# Side-chain replacements in a minibinder against octanoyltransferase

The target was octanoyltransferase from Prochlorococcus.

Target sequence: MINRTSIIKQPDKISSFCDVYKLQKKYQDALISGKSNIDFIWLGEHQLCYTIGRGSNMGNLLFSLDEQDVFKIDRGGEVTCHMPGQLVTYLVLDLHNFNKDLNWYLRKIEKIIIKVLSSFNIDSSTKDGFTGVWTGERKIASIGIGCKRWVTIHGFSINVNCKLENFDKIVPCGIQGCQMANMSDYKKNLDIKEVKIIVKKIIQEEFYFNFISE

Starting binder sequence: IPDVSQSGGEYAALVAPDAPDPWEAAKQKIIKRYPEAGEYNLEFDEQFLITHETVALVFWAKPKQ

Computed backbone of the complex, before any changes:
Amino acid sequence: MINRTSIIKQPDKISSFCDVYKLQKKYQDALISGKSNIDFIWLGEHQLCYTIGRGSNMGNLLFSLDEQDVFKIDRGGEVTCHMPGQLVTYLVLDLHNFNKDLNWYLRKIEKIIIKVLSSFNIDSSTKDGFTGVWTGERKIASIGIGCKRWVTIHGFSINVNCKLENFDKIVPCGIQGCQMANMSDYKKNLDIKEVKIIVKKIIQEEFYFNFISE
Amino acid sequence: IPDVSQSGGEYAALVAPDAPDPWEAAKQKIIKRYPEAGEYNLEFDEQFLITHETVALVFWAKPKQ
């Protein structure tokens, strides 16, 4: 099996959501148009912001729009948030080179998240009827994926050691009473940089990537 | 999230991702709600995962040749 080349960006500093969203669109458009054949992966953190996906219910925001940064984006799912201590992974992949099946892609993402958590001795599973990955009754990872012309955008987030009270300002993923978890609830002294290394390794293994830096 | 919707030159429908032909199921739902959509070629554009059991399939309406 031939390894695919993917650009990976892993900034040490917290990144602007808007800048990285534009960057994803740039790589997605280049793959769609055939101007590039190189996939793109981004690993990092954002300052506190809230995102609203396609067809989201604005009633799931429990605050005025001028109180928080809110971005409307082209993904599935309801409102969610990003914040320091949450590891965000974006994948811009041309599924023509893998499997033209978004359900297959969802299952791959779920597998990656469960493997990452297992590497830290945290048992997790999917929950029928809901997106994301769960530790018991608490959601520890969120998934929001879509694709255009079979080129993916967005990805997933894993709560490592973030301020979970920020989720109290929304109905997370449209689930009333949804409780959130951190990896740090299960493994003390966890550094998000350790999680980033494992996420990169498992993504590389699952997709057979050869990573390059820009 | 509306089961079927239209905006600009786009139509969308919610379908089960494991249906035998989810693209055709979505087109049939769209045409049932918006009969004029049947006068176009509905080209698949985007899809978004809503839940494990539901995807939103989005189509551009293109004139027939």
């Amino acid at each position: 099996m031939i390894n695919r080349t993917s650009i990976i960006k892993q900034p040490d500093k917290i990144s602007s959501f808007c800048d990285v969203y534009k960057l994803q669109k740039k790589y997605q458009d280049a793959l769609i148009s055939g101007k590039s054949n190189i996939d793109f992966i981004w690993l990092g953190e954002h300052q506190l912001c809230y995102t609203i996906g396609r067809g989201s219910n604005m009633g799931n925001l429990l605050f005025s729009l001028d109180e928080q940064d809110v971005f409307k984006i082209d993904r599935g799912g309801e409102v969610t948030c990003h914040m320091p201590g949450q590891l965000v992974t974006y994948l811009v992949l041309d599924l023509h080179n893998f499997n033209k099946d978004l359900n297959w892609y969802l299952r791959k993402i779920e597998k990656i998240i469960i493997k990452v958590l297992s590497s830290f001795n945290i048992d997790s599973s999917t929950k029928d009827g809901f997106t994301g990955v769960w530790t018991g009754e608490r959601k520890i990872a969120s998934i929001g994926i879509g694709c255009k012309r079979w080129v993916t955008i967005h990805g997933f987030s894993i709560n490592v050691n973030c301020k979970l009270e920020n989720f109290d300002k929304i109905v997370p993923c449209g689930i009333q009473g949804c409780q959130m978890a951190n990896m740090s609830d299960y493994k003390k002294n966890l550094d998000i940089k350790e999680v980033k290394i494992i996420v990169k390794k498992i993504i590389q293994e699952e997709f057979y990537f050869n990573f390059i830096s820009e | 999230i509306p089961d079927v919707s239209q905006s600009g030159g786009e139509y969308a429908a919610l379908v089960a991702p494991d249906a035998p032909d989810p693209w055709e199921a979505a087109k049939q739902k769209i045409i049932k709600r918006y009969p004029e959509a049947g006068e176009y070629n509905l080209e698949f554009d985007e899809q978004f995962l809503i839940t494990h059991e539901t995807v939103a399939l989005v189509f551009w309406a293109k004139p027939k040749q």

All structures and changes in binding described here were predicted by computation, not measured.

## 1. H52→N

H52 lay in a loop of the starting binder, which had no reliable placement on the target and so no assignable contacts. With H52→N, the predicted grip tightened, and this mutant became the parent. N52 hydrogen-bonded to the backbone of target K127, G129 and F130, rested against F130, and made a backbone hydrogen bond to R107. Its compact amide probably suited the exposed backbone of this target loop.

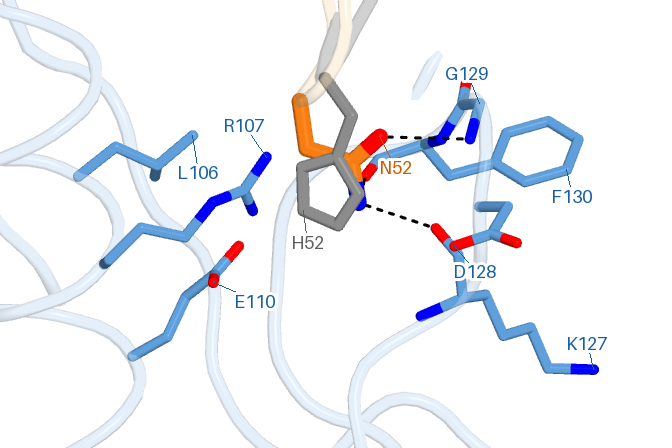
H52→N near target R107, K127, G129 and F130, with the old side chain gray, the new one orange and target residues blue. Here and below, any dashes link polar atoms that lie close in one sampled model; the text follows the consensus of the predictions, so the two can differ.

## 2. F48→V + V58→R

In binder strand 3, F48 lay against target R54, R75 and G76, while V58 in strand 4 grazed R54. The double mutant was predicted to be a looser partner and was dropped. It could not be placed reliably. Losing the aromatic surface or bringing a positive charge near target R54 could each have been responsible.

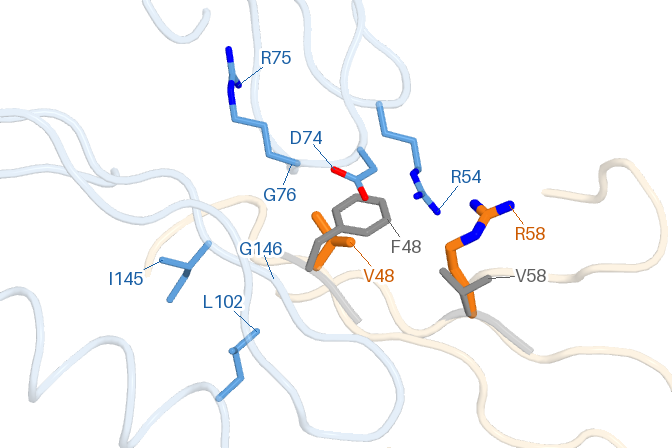
F48→V + V58→R, shown with target R54, D74, R75 and G76.

## 3. N52→I

The parent's loop residue N52 hydrogen-bonded to target R107, K127, G129 and F130. The computed verdict on N52→I was a loss, so asparagine stayed. No dependable binding geometry emerged, probably because isoleucine, though similar in size, has no side-chain groups that can form hydrogen bonds.

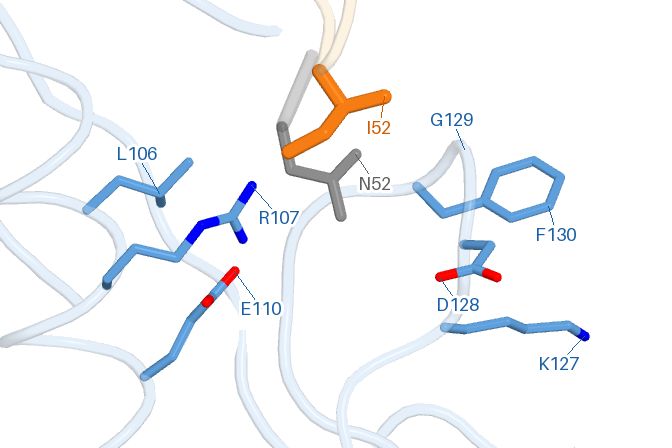
N52→I beside target R107 and the loop from K127 to F130.

## 4. W60→L

W60, in binder strand 4, had no consistent contact with the target. Given W60→L, binding was expected to improve, and the replacement was carried forward. L60 only brushed target R149, and binder E46 now sat near the like-charged target D74. These contacts did not explain the gain.

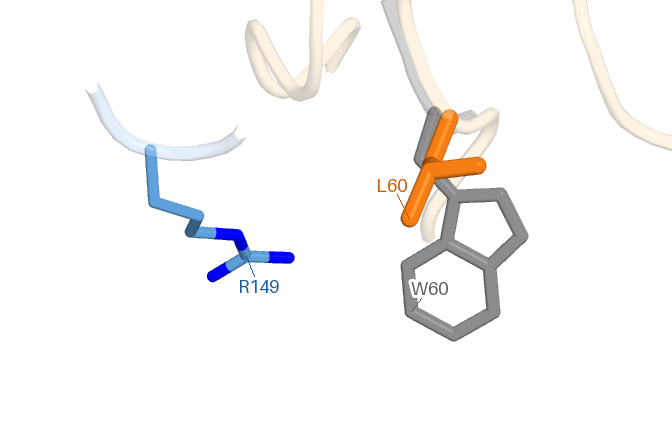
W60→L, shown with target R149.

## 5. T51→V

T51, in binder strand 3, rested on target G129. The T51→V mutant suffered a large loss of predicted affinity and was discarded. Its position on the target became uncertain. Valine has nearly the shape of threonine but carries a methyl in place of the hydroxyl, which suggested that the hydroxyl mattered, perhaps by organizing the adjacent binder loop.

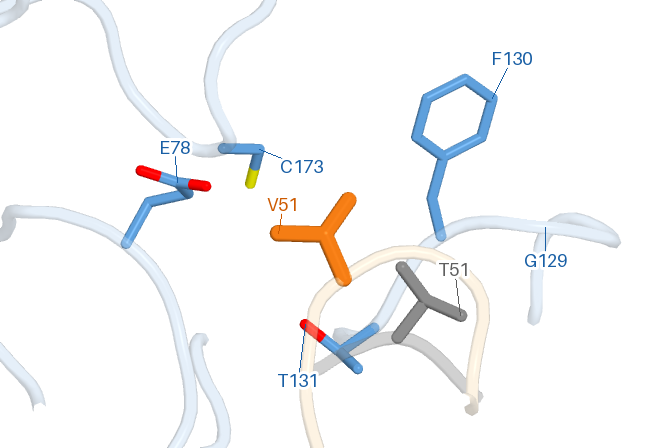
T51→V near target G129, F130 and T131.

## 6. P17→I

P17, in a binder loop, touched target N103. The modelled grip of the P17→I mutant tightened, making it the new parent. I17 kept that contact and also reached target L102 and L106. The gain plausibly came from covering more of the hydrophobic face of this target helix.

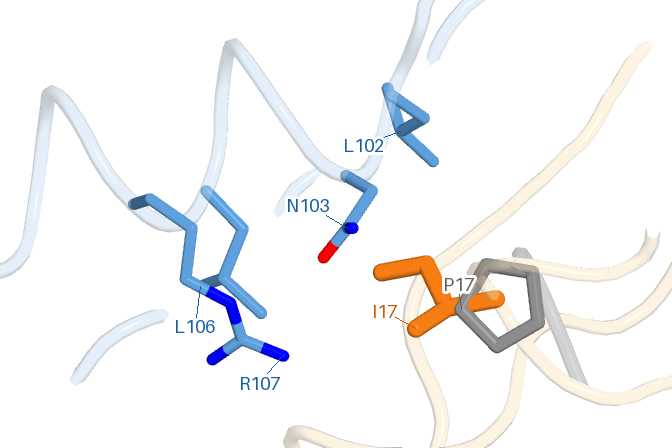
P17→I beside target L102, N103 and L106.

## 7. W23→L + Q47→D

W23, in binder helix 1, leaned on target W150. Q47, in strand 3, touched target L102, C147 and W150 and shared a backbone hydrogen bond with C147. The mutant was predicted to be an essentially unchanged partner, and the parent was retained.

L23 still met target W150. D47 kept the backbone pairing, touched target L102 and G146, and added a hydrogen bond to the C147 backbone. Lost and gained contacts may have balanced.

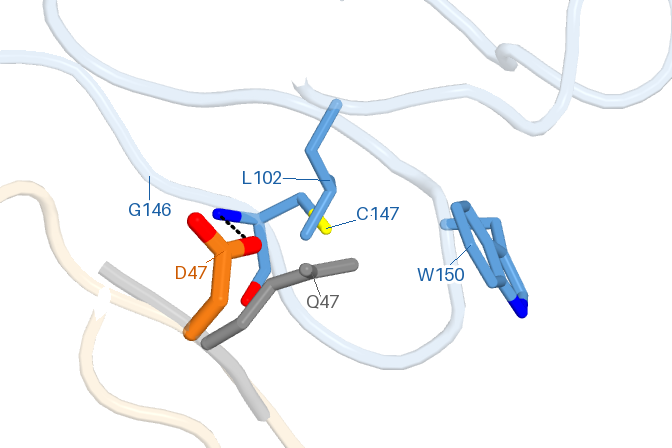
Q47→D among target L102, G146, C147 and W150.

## 8. E46→F + Q47→W

In binder strand 3, E46 formed a salt bridge with target R54, touched K148 and lay near D74, while Q47 contacted target L102, C147 and W150. The predicted verdict on the pair was a loss, and neither was kept.

F46 lay against target R54 and K148. W47 kept the backbone pairing and touched target L102, Y105, I145 and C147, and binder W23 also reached L102. The added nonpolar contact may not have repaid the lost salt bridge or the cost of fitting two rings, but neither replacement could be blamed alone.

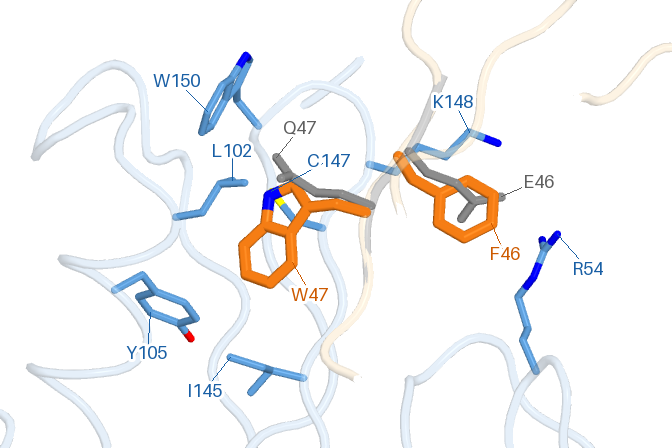
E46→F + Q47→W with target R54, L102, Y105, C147 and K148.

## 9. F44→L + A56→E

F44, in binder strand 3, skimmed target W150, and A56, in strand 4, made no lasting contact. With both replacements, computed binding improved, and the mutant became the parent.

L44 settled against target W150, and E56 lay along target R54 in a salt bridge. Binder E10 and E46 lost their own bridges to R54, and binder Q47 left target L102. A better-placed charge partner, a snugger leucine, or both may have helped.

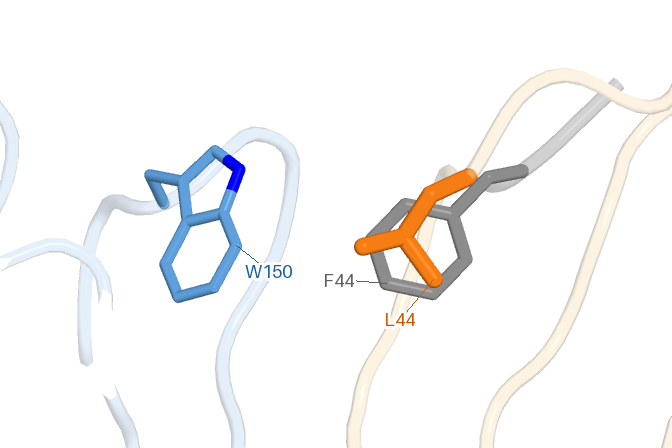
F44→L beside target W150.

## 10. L44→I

The parent's L44 sat against target W150. The L44→I mutant lost predicted affinity, so leucine remained. I44 made only glancing contact with target R149, and binder L49 lost its backbone hydrogen bond to target G77. Since the two side chains are isomers, the likely cause was shape, with isoleucine branching closer to the backbone.

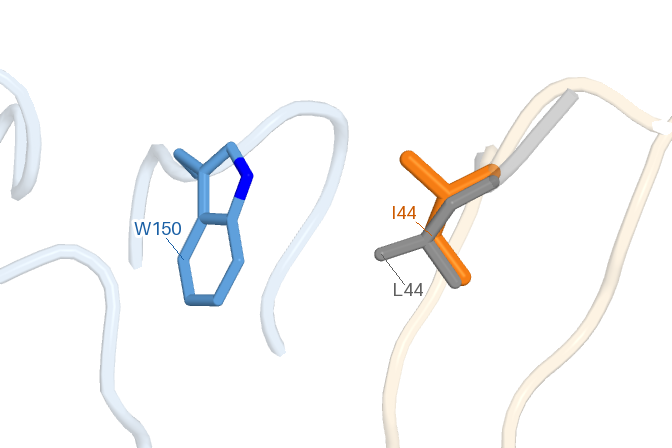
L44→I, shown with target W150.

## 11. L44→F + E53→P

Binder L44 contacted target W150, and loop residue E53 lay against target D128 despite their like charges. The predicted grip of this mutant loosened greatly, and it was set aside.

F44 still met target W150, and binder Q47 gained contact with target L102 and C147, but P53 had no stable partner. Binder T51 left target G129, and N52 lost its backbone hydrogen bonds with target R107 and K127, although it gained a different bond to R107. Proline may have distorted the binder loop, but its effect was not separated from that of F44.

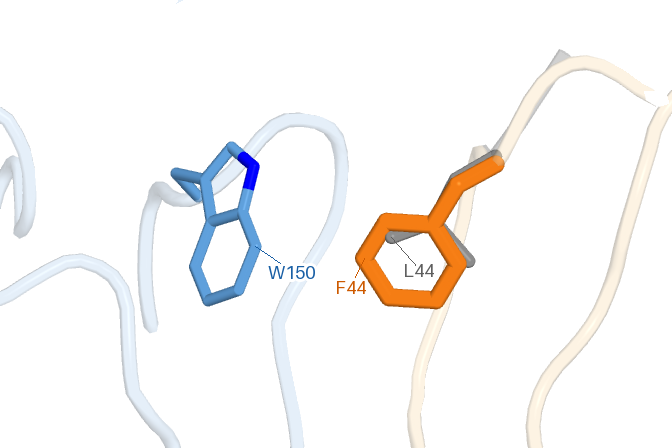
L44→F next to target W150.

## 12. Q28→E + E56→Q

Q28, in binder helix 1, had no regular target contact, whereas E56 formed the salt bridge with target R54. The modelled mutant was about as tight a partner as the parent, which stayed in place. E28 did not engage the target either, and Q56 hydrogen-bonded to R54. A neutral polar partner for that arginine therefore seemed adequate, unless the two replacements offset each other.

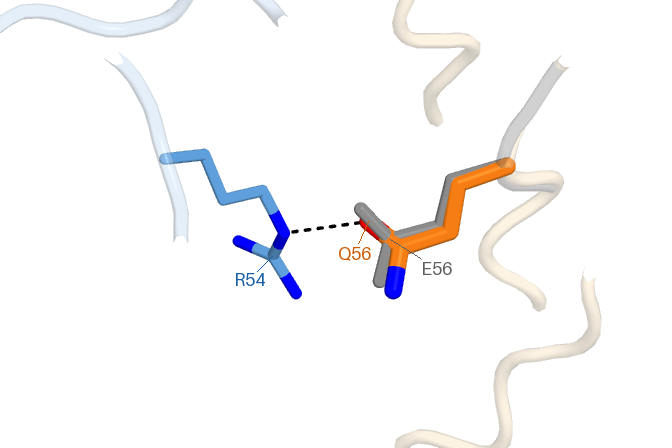
E56→Q beside target R54.

## 13. N52→E

Binder N52 bonded to target R107 and to the backbone of K127, G129 and F130. For N52→E, the computed verdict was a loss, and the parent stood.

E52 kept the backbone bond to target R107 and added a salt bridge with it, but gave up the loop hydrogen bonds and approached the acidic target residues E110 and D128. Binder T51 and E53 also lost their packing. One salt bridge apparently could not make up for the missing bonds and nearby like charges.

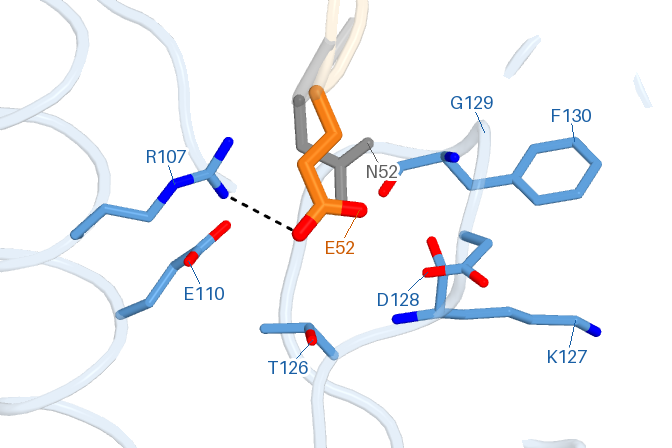
N52→E among target R107, E110, D128 and F130.

## 14. I1→L + W23→I

I1, at the binder's amino terminus, rested on target G55, while helix residue W23 had no persistent contact in this parent. Given both replacements, binding was expected to improve, and both were carried forward. L1 merely grazed target G55, as I23 did target W150. Such light contacts offered no clear explanation.

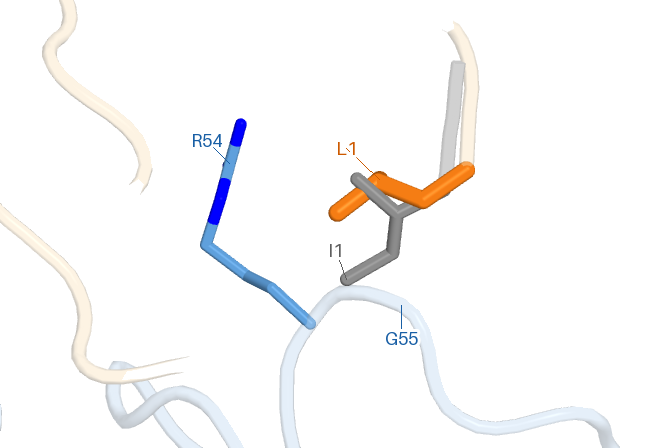
I1→L near target R54 and G55.

## 15. L44→W

In binder strand 3, L44 still lay against target W150. The L44→W mutant was predicted to lose affinity and was not kept. W44 touched target C147, R149 and W150, while binder Q47 shifted from target W150 to L102. The large ring may have crowded Q47, so that touching more residues did not mean fitting better.

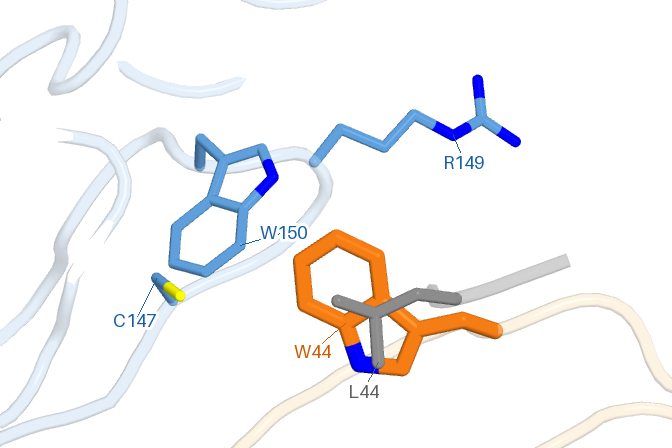
L44→W with target C147, R149 and W150.

## 16. E46→L + L60→V

E46, in binder strand 3, touched target K148 and lay near the like-charged D74, while L60, in strand 4, brushed target R149. The predicted grip neither tightened nor loosened appreciably, and the parent was retained. L46 and V60 kept the contacts with K148 and R149, respectively, but binder D45 lost its salt bridge to K148. That loss may have cancelled any relief of charge repulsion.

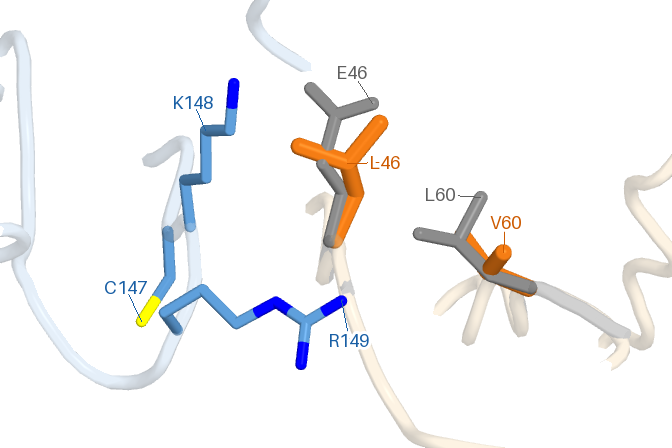
E46→L + L60→V near target C147, K148 and R149.

## What the predictions favored

The best design was mutant 14, whose predicted binding was far better than that of the starting binder. It carried I1→L + P17→I + W23→I + F44→L + H52→N + A56→E + W60→L.

Final binder sequence: LPDVSQSGGEYAALVAIDAPDPIEAAKQKIIKRYPEAGEYNLELDEQFLITNETVELVFLAKPKQ

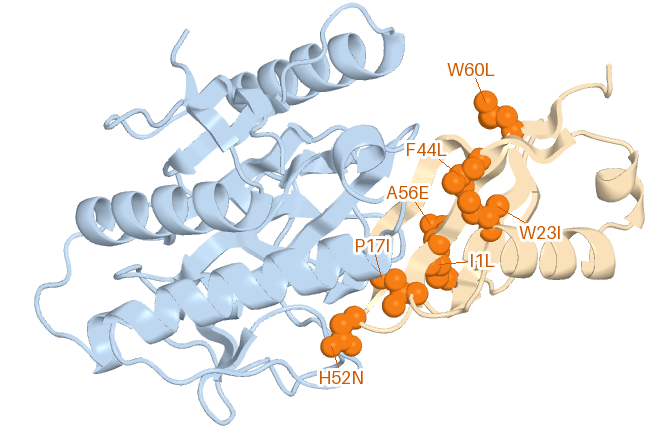
The whole final complex, with the target pale blue, the binder pale orange and side chains that differ from the start as orange spheres.

Binder strand 3 carried the modelled interface through backbone hydrogen bonds from D45 to target R149, Q47 to target C147, and L49 to target G77 and I145. Its acidic E43 and D45 paired with target R149, and D45 also with K148. F48 covered target R54, D74 and R75, and L49 lay against target L106, T131 and I145.

Around this strand, the predictions favored threonine at binder position 51 and asparagine at 52 for the target's K127 to F130 loop, and a hydrophobic isoleucine at 17 for the target helix. Position 44 did best with leucine against target W150, and position 56 accepted glutamate or glutamine facing target R54. Aliphatic residues at 1, 23 and 60 featured in improved mutants, for reasons the contacts left unclear.

The predictions argued against valine at 51, isoleucine or glutamate at 52, and isoleucine or tryptophan at 44. Proline at 53, valine at 48, arginine at 58 and aromatic rings at 46 and 47 were also suspect, though each was tested only within a pair. Overall, well-fitted side chains and intact hydrogen bonds to the target backbone appeared to matter more than added bulk or an extra salt bridge.